# Substitutions in a minibinder against SixA

The target was the phosphohistidine phosphatase SixA from a Thiotrichaceae bacterium.

Target sequence: MTINRLYFAQHGLAVDKTKNSDRPLSASGIEQTELMAAQLSKQQITISKIFHSGKLRASQTADIFAKRLSVAAVSAVDYLSPNSDISIVTALLDTDAALYVGHLPHIDKFTSTLLTGDENKSIIYFQNSGVLCLESTPQNFQVKWYLTPAQLVL

Starting binder sequence: MLTPEEQALALFLRAMGYDPDEIEDSLKSPKYTRSRAASVLGLSDPPGITIDEILRAAREAAAR

Modelled complex:
């Protein structure tokens, strides 16, 4: 199996837990995630499958992308939990063009490992609902693009 | 009750886009957060980042 592209997103902005303990996406989190999904659809970005942490804010983010991009396969996975051990996660990569919807610091560590081999050498300043595209090389991965809601509302 | 260091780390993490649950979890094992703050300042792998340095990293992250 050949992995050419991977996509990563920090979940959308969520309601504070003192207002709702389930921490669903806020109205602005929904709006920003919809804006991102619409832009990716306009650019004809193909996502094969969406994985998320199972937290409500991550599953809602994943569902917004899945609906707009017509992605049938959406799965919750344990290895996207905020506290998951990153050391084995890269060995679990088996799906080309997958979108991973997760949390900081985990997705920062995950992508840092893919880009540099060192989970502590962070390159990306993640933003809620932003989408990072990594492309494989023979040796590693490289950033193809990073798109955020802030760039779309200008 | 957060210590002064934990308060500084929380401010840094907030500036980096972490939500409250992510901040709470990160403070349980702060080694990675200290390393990340040092990286924002261009300091490679330094032991013992100071509270003042963490606060400066928070300000730099917020300005991005």
């Amino acid at each position: 199996m050949t992995i050419n592209r991977l996509y990563f997103a920090q979940h959308g902005l969520a309601v504070d837990k003192t207002k709702n303990s389930d921490r669903p996406l806020s109205a602005s989190g929904i709006e920003q995630t919809e804006l991102m999904a619409a832009q990716l659809s306009k650019q004809q970005i193909t996502i094969s499958k969406i994985f998320h942490s199972g937290k409500l804010r991550a599953s809602q983010t994943a569902d917004i992308f899945a609906k707009r991009l017509s992605v049938a396969a959406v799965s919750a996975v344990d290895y996207l939990s905020p506290n998951s051990d990153i050391s084995i996660v890269t060995a679990l990569l088996d799906t080309d063009a997958a979108l991973y919807v997760g949390h900081l610091p985990h997705i920062d560590k995950f992508t840092s490992t893919l880009l540099t081999g060192d989970e502590n050498k962070s390159i990306i300043y993640f933003q809620n609902s932003g989408v990072l595209c990594l492309e494989s090389t023979p040796q590693n991965f490289q950033v193809k693009w990073y798109l955020t809601p802030a760039q779309l509302v200008l | 009750m957060l210590t002064p260091e934990e308060q500084a780390l929380a401010l840094f993490l907030r500036a980096m886009g972490y939500d409250p649950d992510e901040i709470e979890d990160s403070l349980k094992s702060p080694k990675y957060t200290r390393s990340r703050a040092a990286s924002v300042l261009g300091l490679s792998d330094p032991p013992g980042i100071t509270i003042d340095e963490i606060l400066r990293a928070a300000r730099e992250a917020a300005a991005r």

All structures and binding outcomes here were predicted from models of the complex, and none was measured.

## The binder's third helix

The first candidate carried T33A, in helix 3. The starting design had no reliable placement on the target, so T33 had no assignable contacts. The variant was predicted to engage the target about as strongly as the starting design did. Trimming the threonine left the placement just as uncertain, and the start remained the parent sequence.

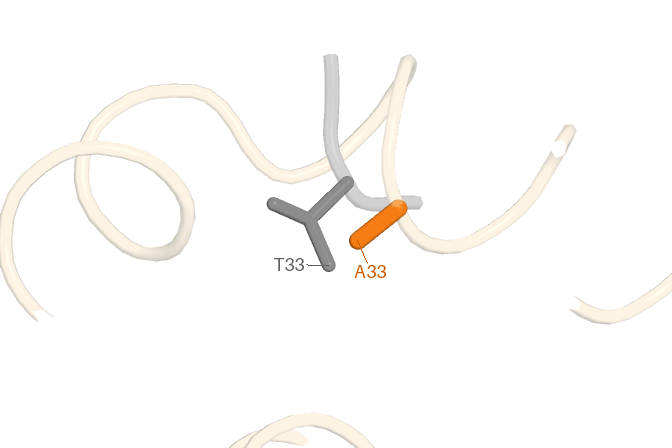
Close-up of T33A, with no target residue near enough to draw; in the close-ups, old side chains are gray, new ones orange and target residues blue. Here and below, any dashes link polar atoms that lie close in one sampled model; some don't hold up in repeat predictions, and the text doesn't count them.

K31E reversed a charge in the same helix, again with no known contacts to lose. Relative to the parent sequence, it greatly strengthened the predicted association. The binder now adopted a defined pose, with E31 resting against the target's N120 and hydrogen bonding to it. That contact may have helped, though it seemed a thin explanation for so large a change. K31E was carried forward.

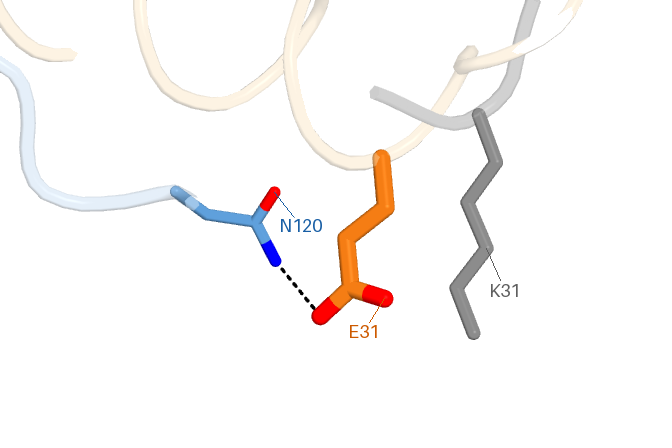
K31E with the target's N120.

Farther along helix 3, V40Y replaced a valine that only grazed the target's Y125. One would expect this variant to bind more tightly than the parent sequence. Yet the tyrosine also just brushed Y125. Elsewhere, binder D21 and D25 settled against the target's K17 and N83, respectively, while D21 lost its salt bridge to target R57. The benefit may therefore have been indirect. V40Y joined the parent sequence.

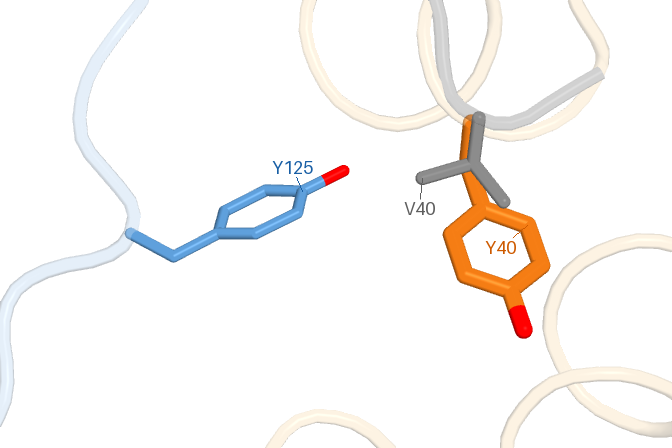
V40Y with the target's Y125.

## Helix 2 and the contacts along helix 3

E22P changed a helix 2 glutamate that hydrogen bonded to the target's Q10 and lay against its L104. The prediction was a severe regression from the parent sequence, and no dependable pose remained. Proline could not supply that hydrogen bond and may also have disturbed the helix.

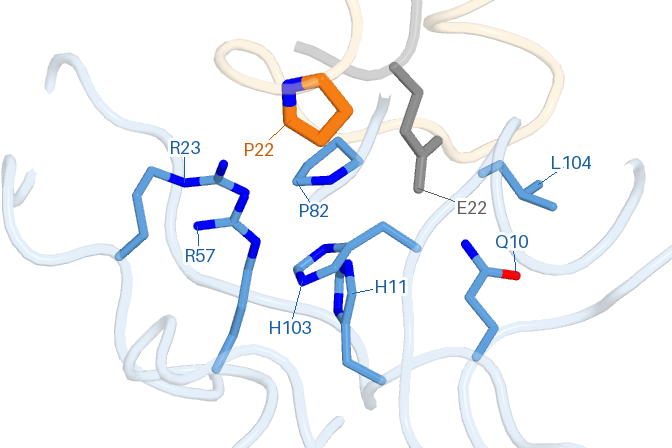
E22P amid target residues including Q10, H11, R23, R57 and L104.

The next candidate, E22K/E24D, changed that same partner of target Q10 and L104, along with E24, which skimmed the target's K17. It was predicted to bind far less tightly than the parent sequence, and could not be placed with confidence. A lysine would probably be unwelcome near the target's R23 and R57, although E24D could have contributed too.

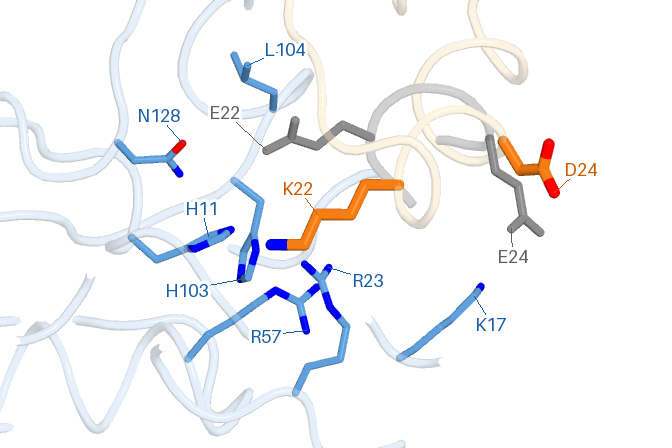
E22K/E24D laid onto the earlier design's pose, with target residues including K17, R23, R57 and L104.

D21S/Y32T reached into both helices. Binder D21 lay against the target's K17 and formed salt bridges with K17 and R23. Binder Y32 rested on target P105, D108 and K109, hydrogen bonding to D108 and, through backbone, to N120. Predicted affinity fell sharply, and the pose became uncertain. Serine lacked the charge and threonine the ring's reach, so either loss could have been responsible.

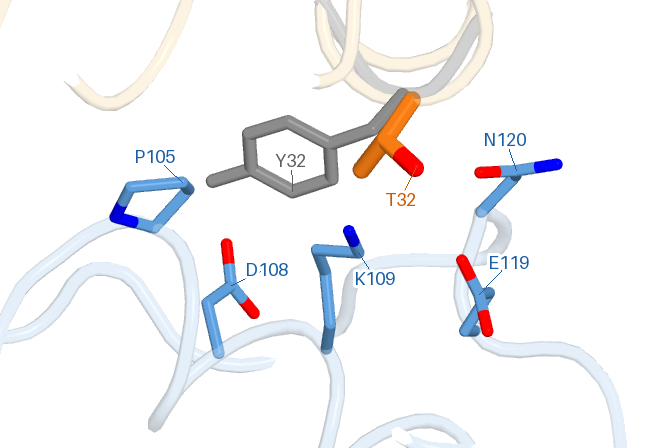
Y32T laid onto the earlier design's pose, with the target's P105, D108, K109, E119 and N120.

E22I put a branched hydrocarbon in place of the glutamate touching target Q10 and L104. In the model, this variant engaged the target far less strongly than the parent sequence did, with no settled pose. Isoleucine might have suited a leucine neighbor, but apparently that could not replace the glutamate's polar end.

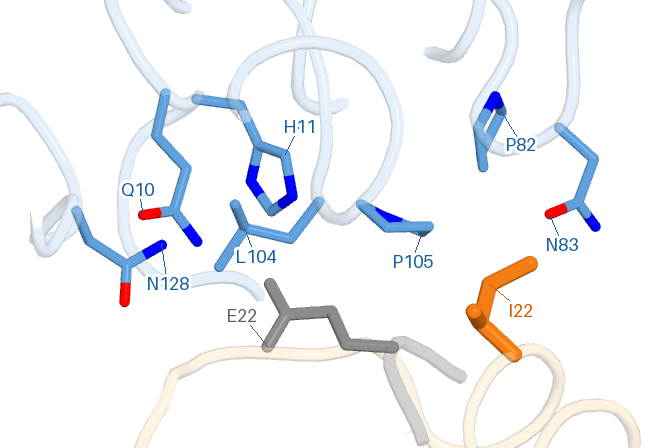
E22I with target residues including Q10, H11, P82 and L104.

Y32N/R36H altered successive turns of helix 3. Alongside Y32, with its contacts around target P105, D108 and K109, binder R36 formed a salt bridge to target D108, lay against S122 and Y125, and hydrogen bonded to the I124 backbone. The pair greatly weakened the predicted association, leaving no trustworthy pose. Asparagine offered little packing surface, and histidine is shorter than arginine and mostly uncharged. Both probably mattered, but their effects could not be separated.

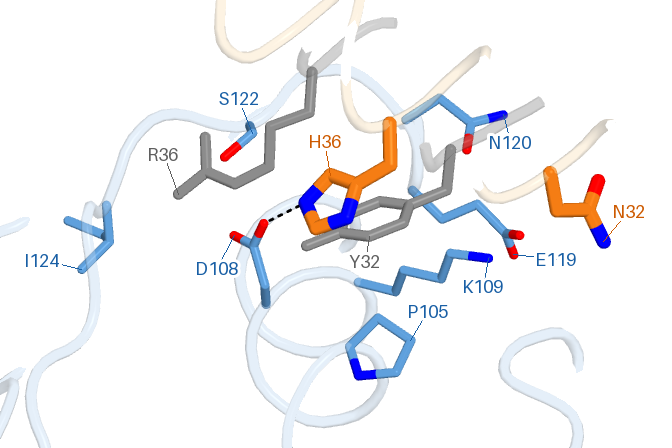
Y32N/R36H with target residues including P105, D108, K109, S122 and I124.

P20I/E22K combined a change at P20, which barely reached the target's D16, with a lysine in place of the partner of target Q10 and L104. One would expect much weaker binding than with the parent sequence. Again the binder had no reliable placement. E22K was common to this candidate and E22K/E24D, making it the likelier cause, though it was never tried alone.

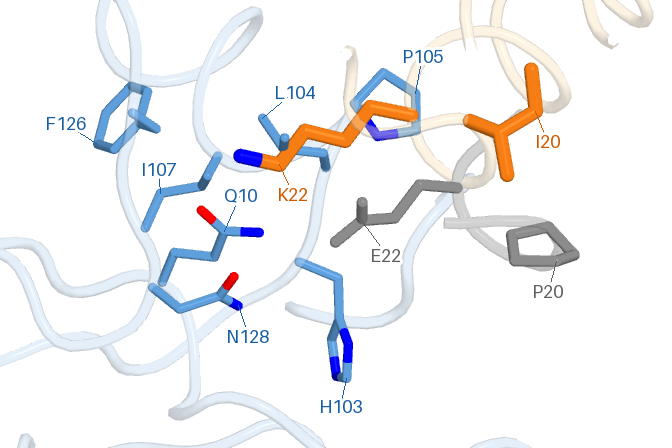
P20I/E22K laid onto the earlier design's pose, with target residues including Q10, H103, L104 and P105.

## Facing the target's loops

E31Q neutralized the glutamate that touched and hydrogen bonded to the target's N120. The computed result was essentially no change from the parent sequence. Glutamine still lay against N120, but the hydrogen bond disappeared, as did one from binder S35 to the N120 backbone. Neither bond, nor the negative charge, seemed essential. The parent sequence kept E31.

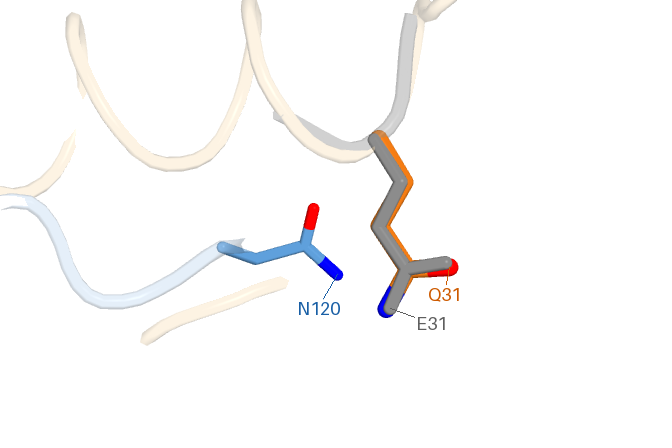
E31Q with the target's N120.

P20D/P46A replaced two prolines, one glancing off the target's D16 and the other in a binder loop without steady target contact. The variant was predicted to bind more tightly than the parent sequence. A46 still made no steady contact, and D20 sat near the like charge of target D16, which would not explain a gain. Binder D21, however, regained its salt bridge to target R57 while giving up its packing on K17. A small adjustment of helix 2 may have helped, but neither substitution could be credited alone. Both were carried forward.

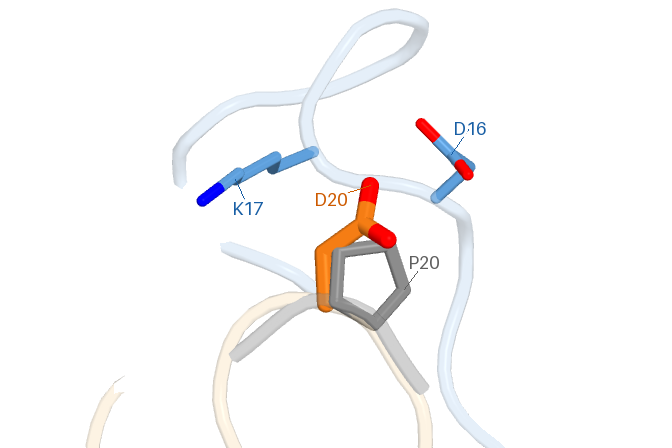
P20D with the target's D16 and K17.

Y18V/E22W changed both loop residue Y18, which lay on the target's L104, and E22, which touched L104 and hydrogen bonded to Q10. Predicted affinity dropped steeply. The binder shifted, with V18 against target L104 and P105 and W22 against P82. Binder D19 gained a salt bridge to target R57, and binder Y32 and Y40 met target N120 and Y125, respectively. However, binder D21 lost its bridge to target R23, and binder M16 left Y125. The bulky tryptophan probably could not occupy the glutamate's site, though Y18V may have shared the blame.

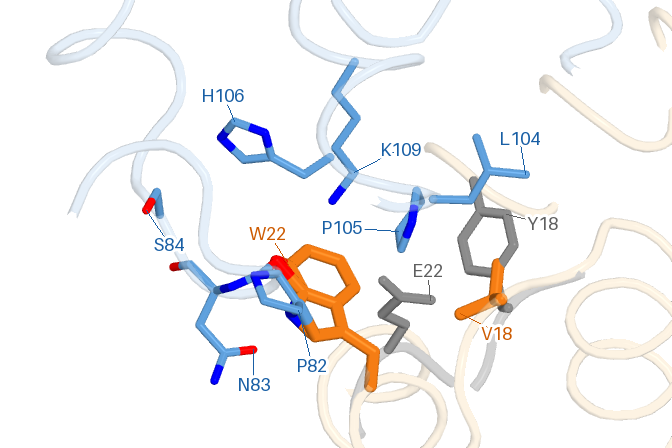
Y18V/E22W with the old binder laid onto the new pose, showing target residues including P82, N83, L104 and P105.

E31Q was then tried on the updated parent sequence, where E31 still hydrogen bonded to the target's N120. It was modeled as engaging the target about as strongly as the parent did. Glutamine now only brushed N120, suggesting that even close packing here added little, and it was not retained.

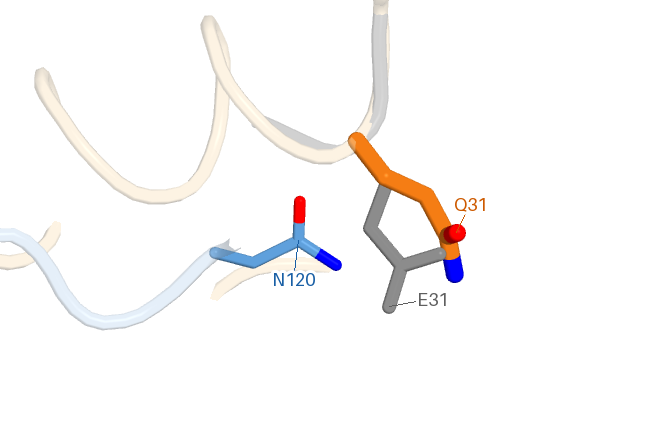
E31Q in the updated parent sequence, with the target's N120.

Y32T, on its own, removed the ring that spanned target P105, D108 and K109 and hydrogen bonded to D108. It weakened the predicted association drastically. Threonine kept the backbone hydrogen bond to target N120, added another bond to that residue and still touched K109, but no longer engaged P105 or D108. Binder D25 and R36 also lost their packing on target N83 and S122, respectively. The tyrosine's broad ring and distant hydroxyl seemed to provide support that a short polar side chain could not.

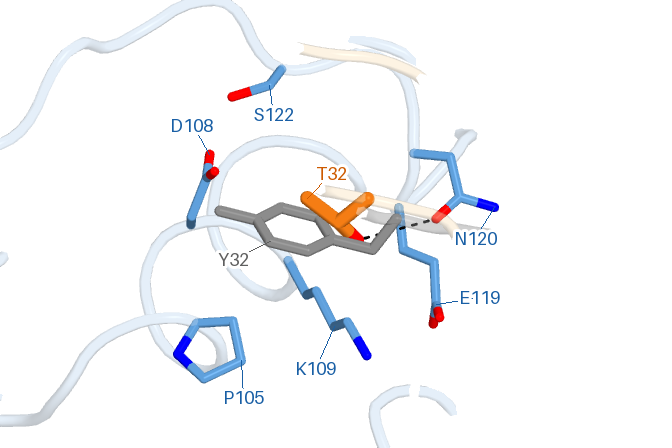
Y32T with the target's P105, D108, K109, E119, N120 and S122.

D25W placed a large aromatic in helix 2, where the aspartate lay against the target's P82 and N83. One would expect this variant to bind about as tightly as the parent sequence. Tryptophan packed against target K55, P82 and H103, and binder E22 gained a hydrogen bond to the target's L104 backbone. There was evidently room, but the new contacts may only have offset those given up. D25 stayed.

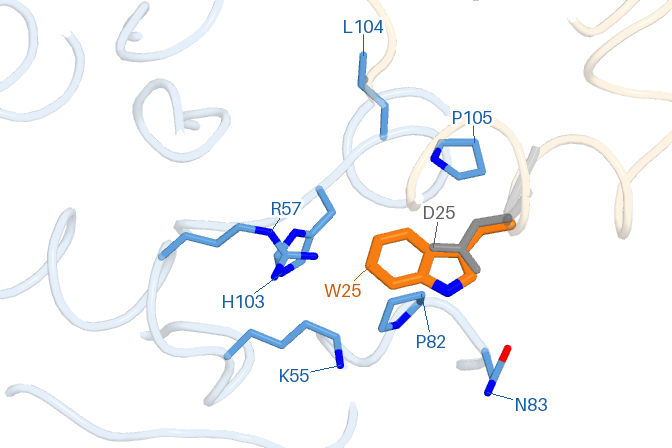
D25W with target residues including K55, P82, N83 and H103.

E31D shortened the side chain bonded to the target's N120 while keeping its charge. The prediction amounted to no change from the parent sequence. Aspartate scarcely reached N120, while binder D21 packed against target K17 again. Length seemed to matter little at position 31, and the glutamate was kept.

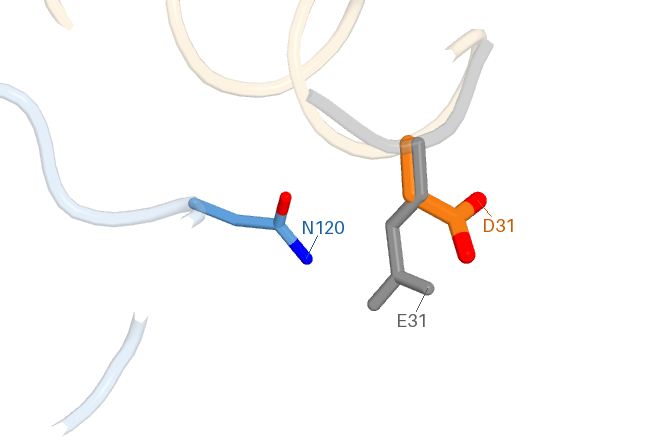
E31D with the target's N120.

M16L/E31Q changed a helix 1 methionine that lay against the target's Y125, together with the glutamate bonded to target N120. The variant was predicted to bind about as tightly as the parent sequence. L16 made no steady target contact, and Q31 only grazed N120. Since E31Q alone had been neutral, the methionine's contact was probably dispensable too. Neither substitution was kept.

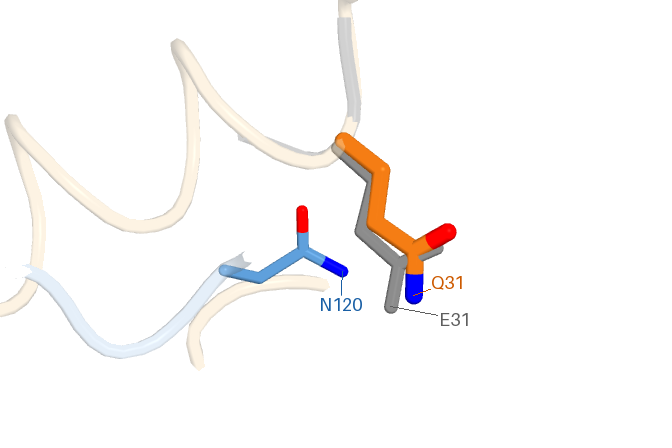
E31Q, from the M16L/E31Q candidate, with the target's N120.

E22R put a long, basic side chain in place of the glutamate contacting target Q10 and L104. Predicted affinity was far worse, and the binder had no convincing pose. Arginine can hydrogen bond, but as a donor of opposite charge. Together with the other replacements, this suggested that the site needed glutamate's particular combination of reach and carboxylate.

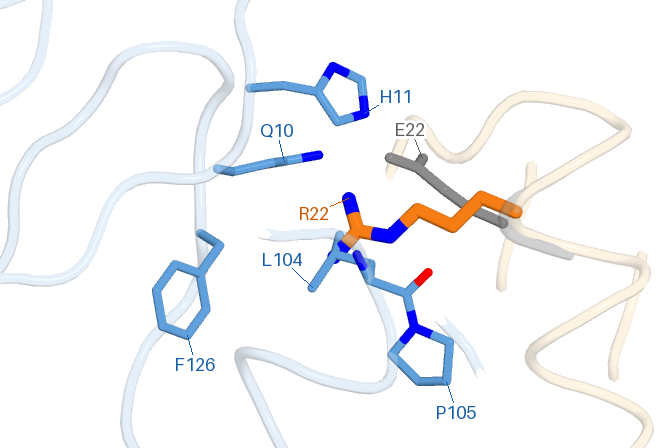
E22R laid onto the earlier design's pose, with target residues including Q10, H11 and L104.

E31R/E60R reversed two charges, one at the partner of target N120 and one in helix 4, without steady target contact. The variant was predicted to engage the target about as strongly as the parent sequence did, and was not adopted. R31 just touched N120, and R60 still had no steady partner. A positive charge thus appeared acceptable at position 31 in this background, so charge reversal alone did not readily explain the earlier effect of K31E.

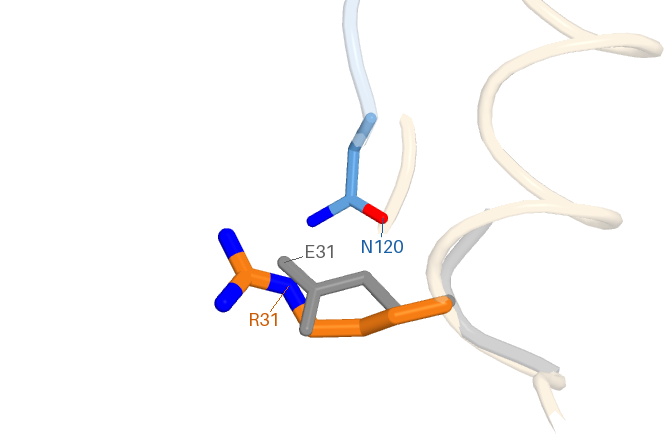
E31R with the target's N120.

## The interface as a whole

The best design carried P20D/K31E/V40Y/P46A. It had a confidently modeled interface and was predicted to bind far more strongly than the start.

Final binder sequence: MLTPEEQALALFLRAMGYDDDEIEDSLKSPEYTRSRAASYLGLSDAPGITIDEILRAAREAAAR

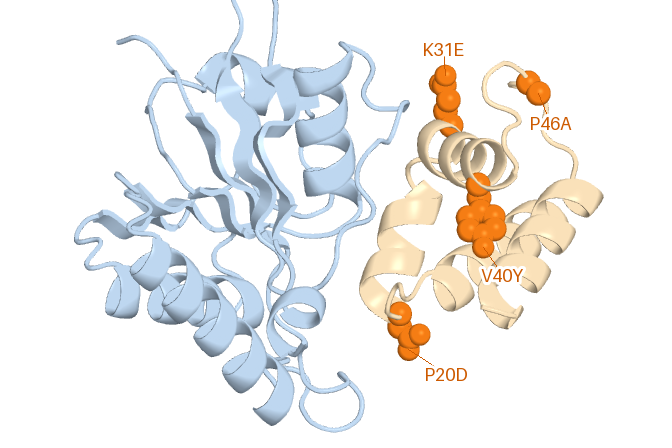
The final complex, with the target pale blue, the binder pale orange and side chains that differ from the start shown as orange spheres.

The predictions favored two anchors on the binder: a glutamate at position 22, reaching the target's Q10 beside L104, and a tyrosine at position 32, lying across target P105, D108 and K109. Around them, binder D19 paired with target R23, binder D21 with target K17, R23 and R57, and binder R36 with target D108. These charge pairs looked worth preserving, although D19 was never varied and D21 and R36 were changed only alongside Y32.

The models also favored glutamate over the starting lysine at binder position 31, tyrosine at 40 and the P20D/P46A pair, for reasons the contacts did not fully explain. With the pose established, position 31 accepted acidic, neutral or basic side chains, and 25 accepted tryptophan, all without gain. What the predictions consistently disfavored was a small polar residue at 32, or a proline, hydrophobic or basic residue at 22.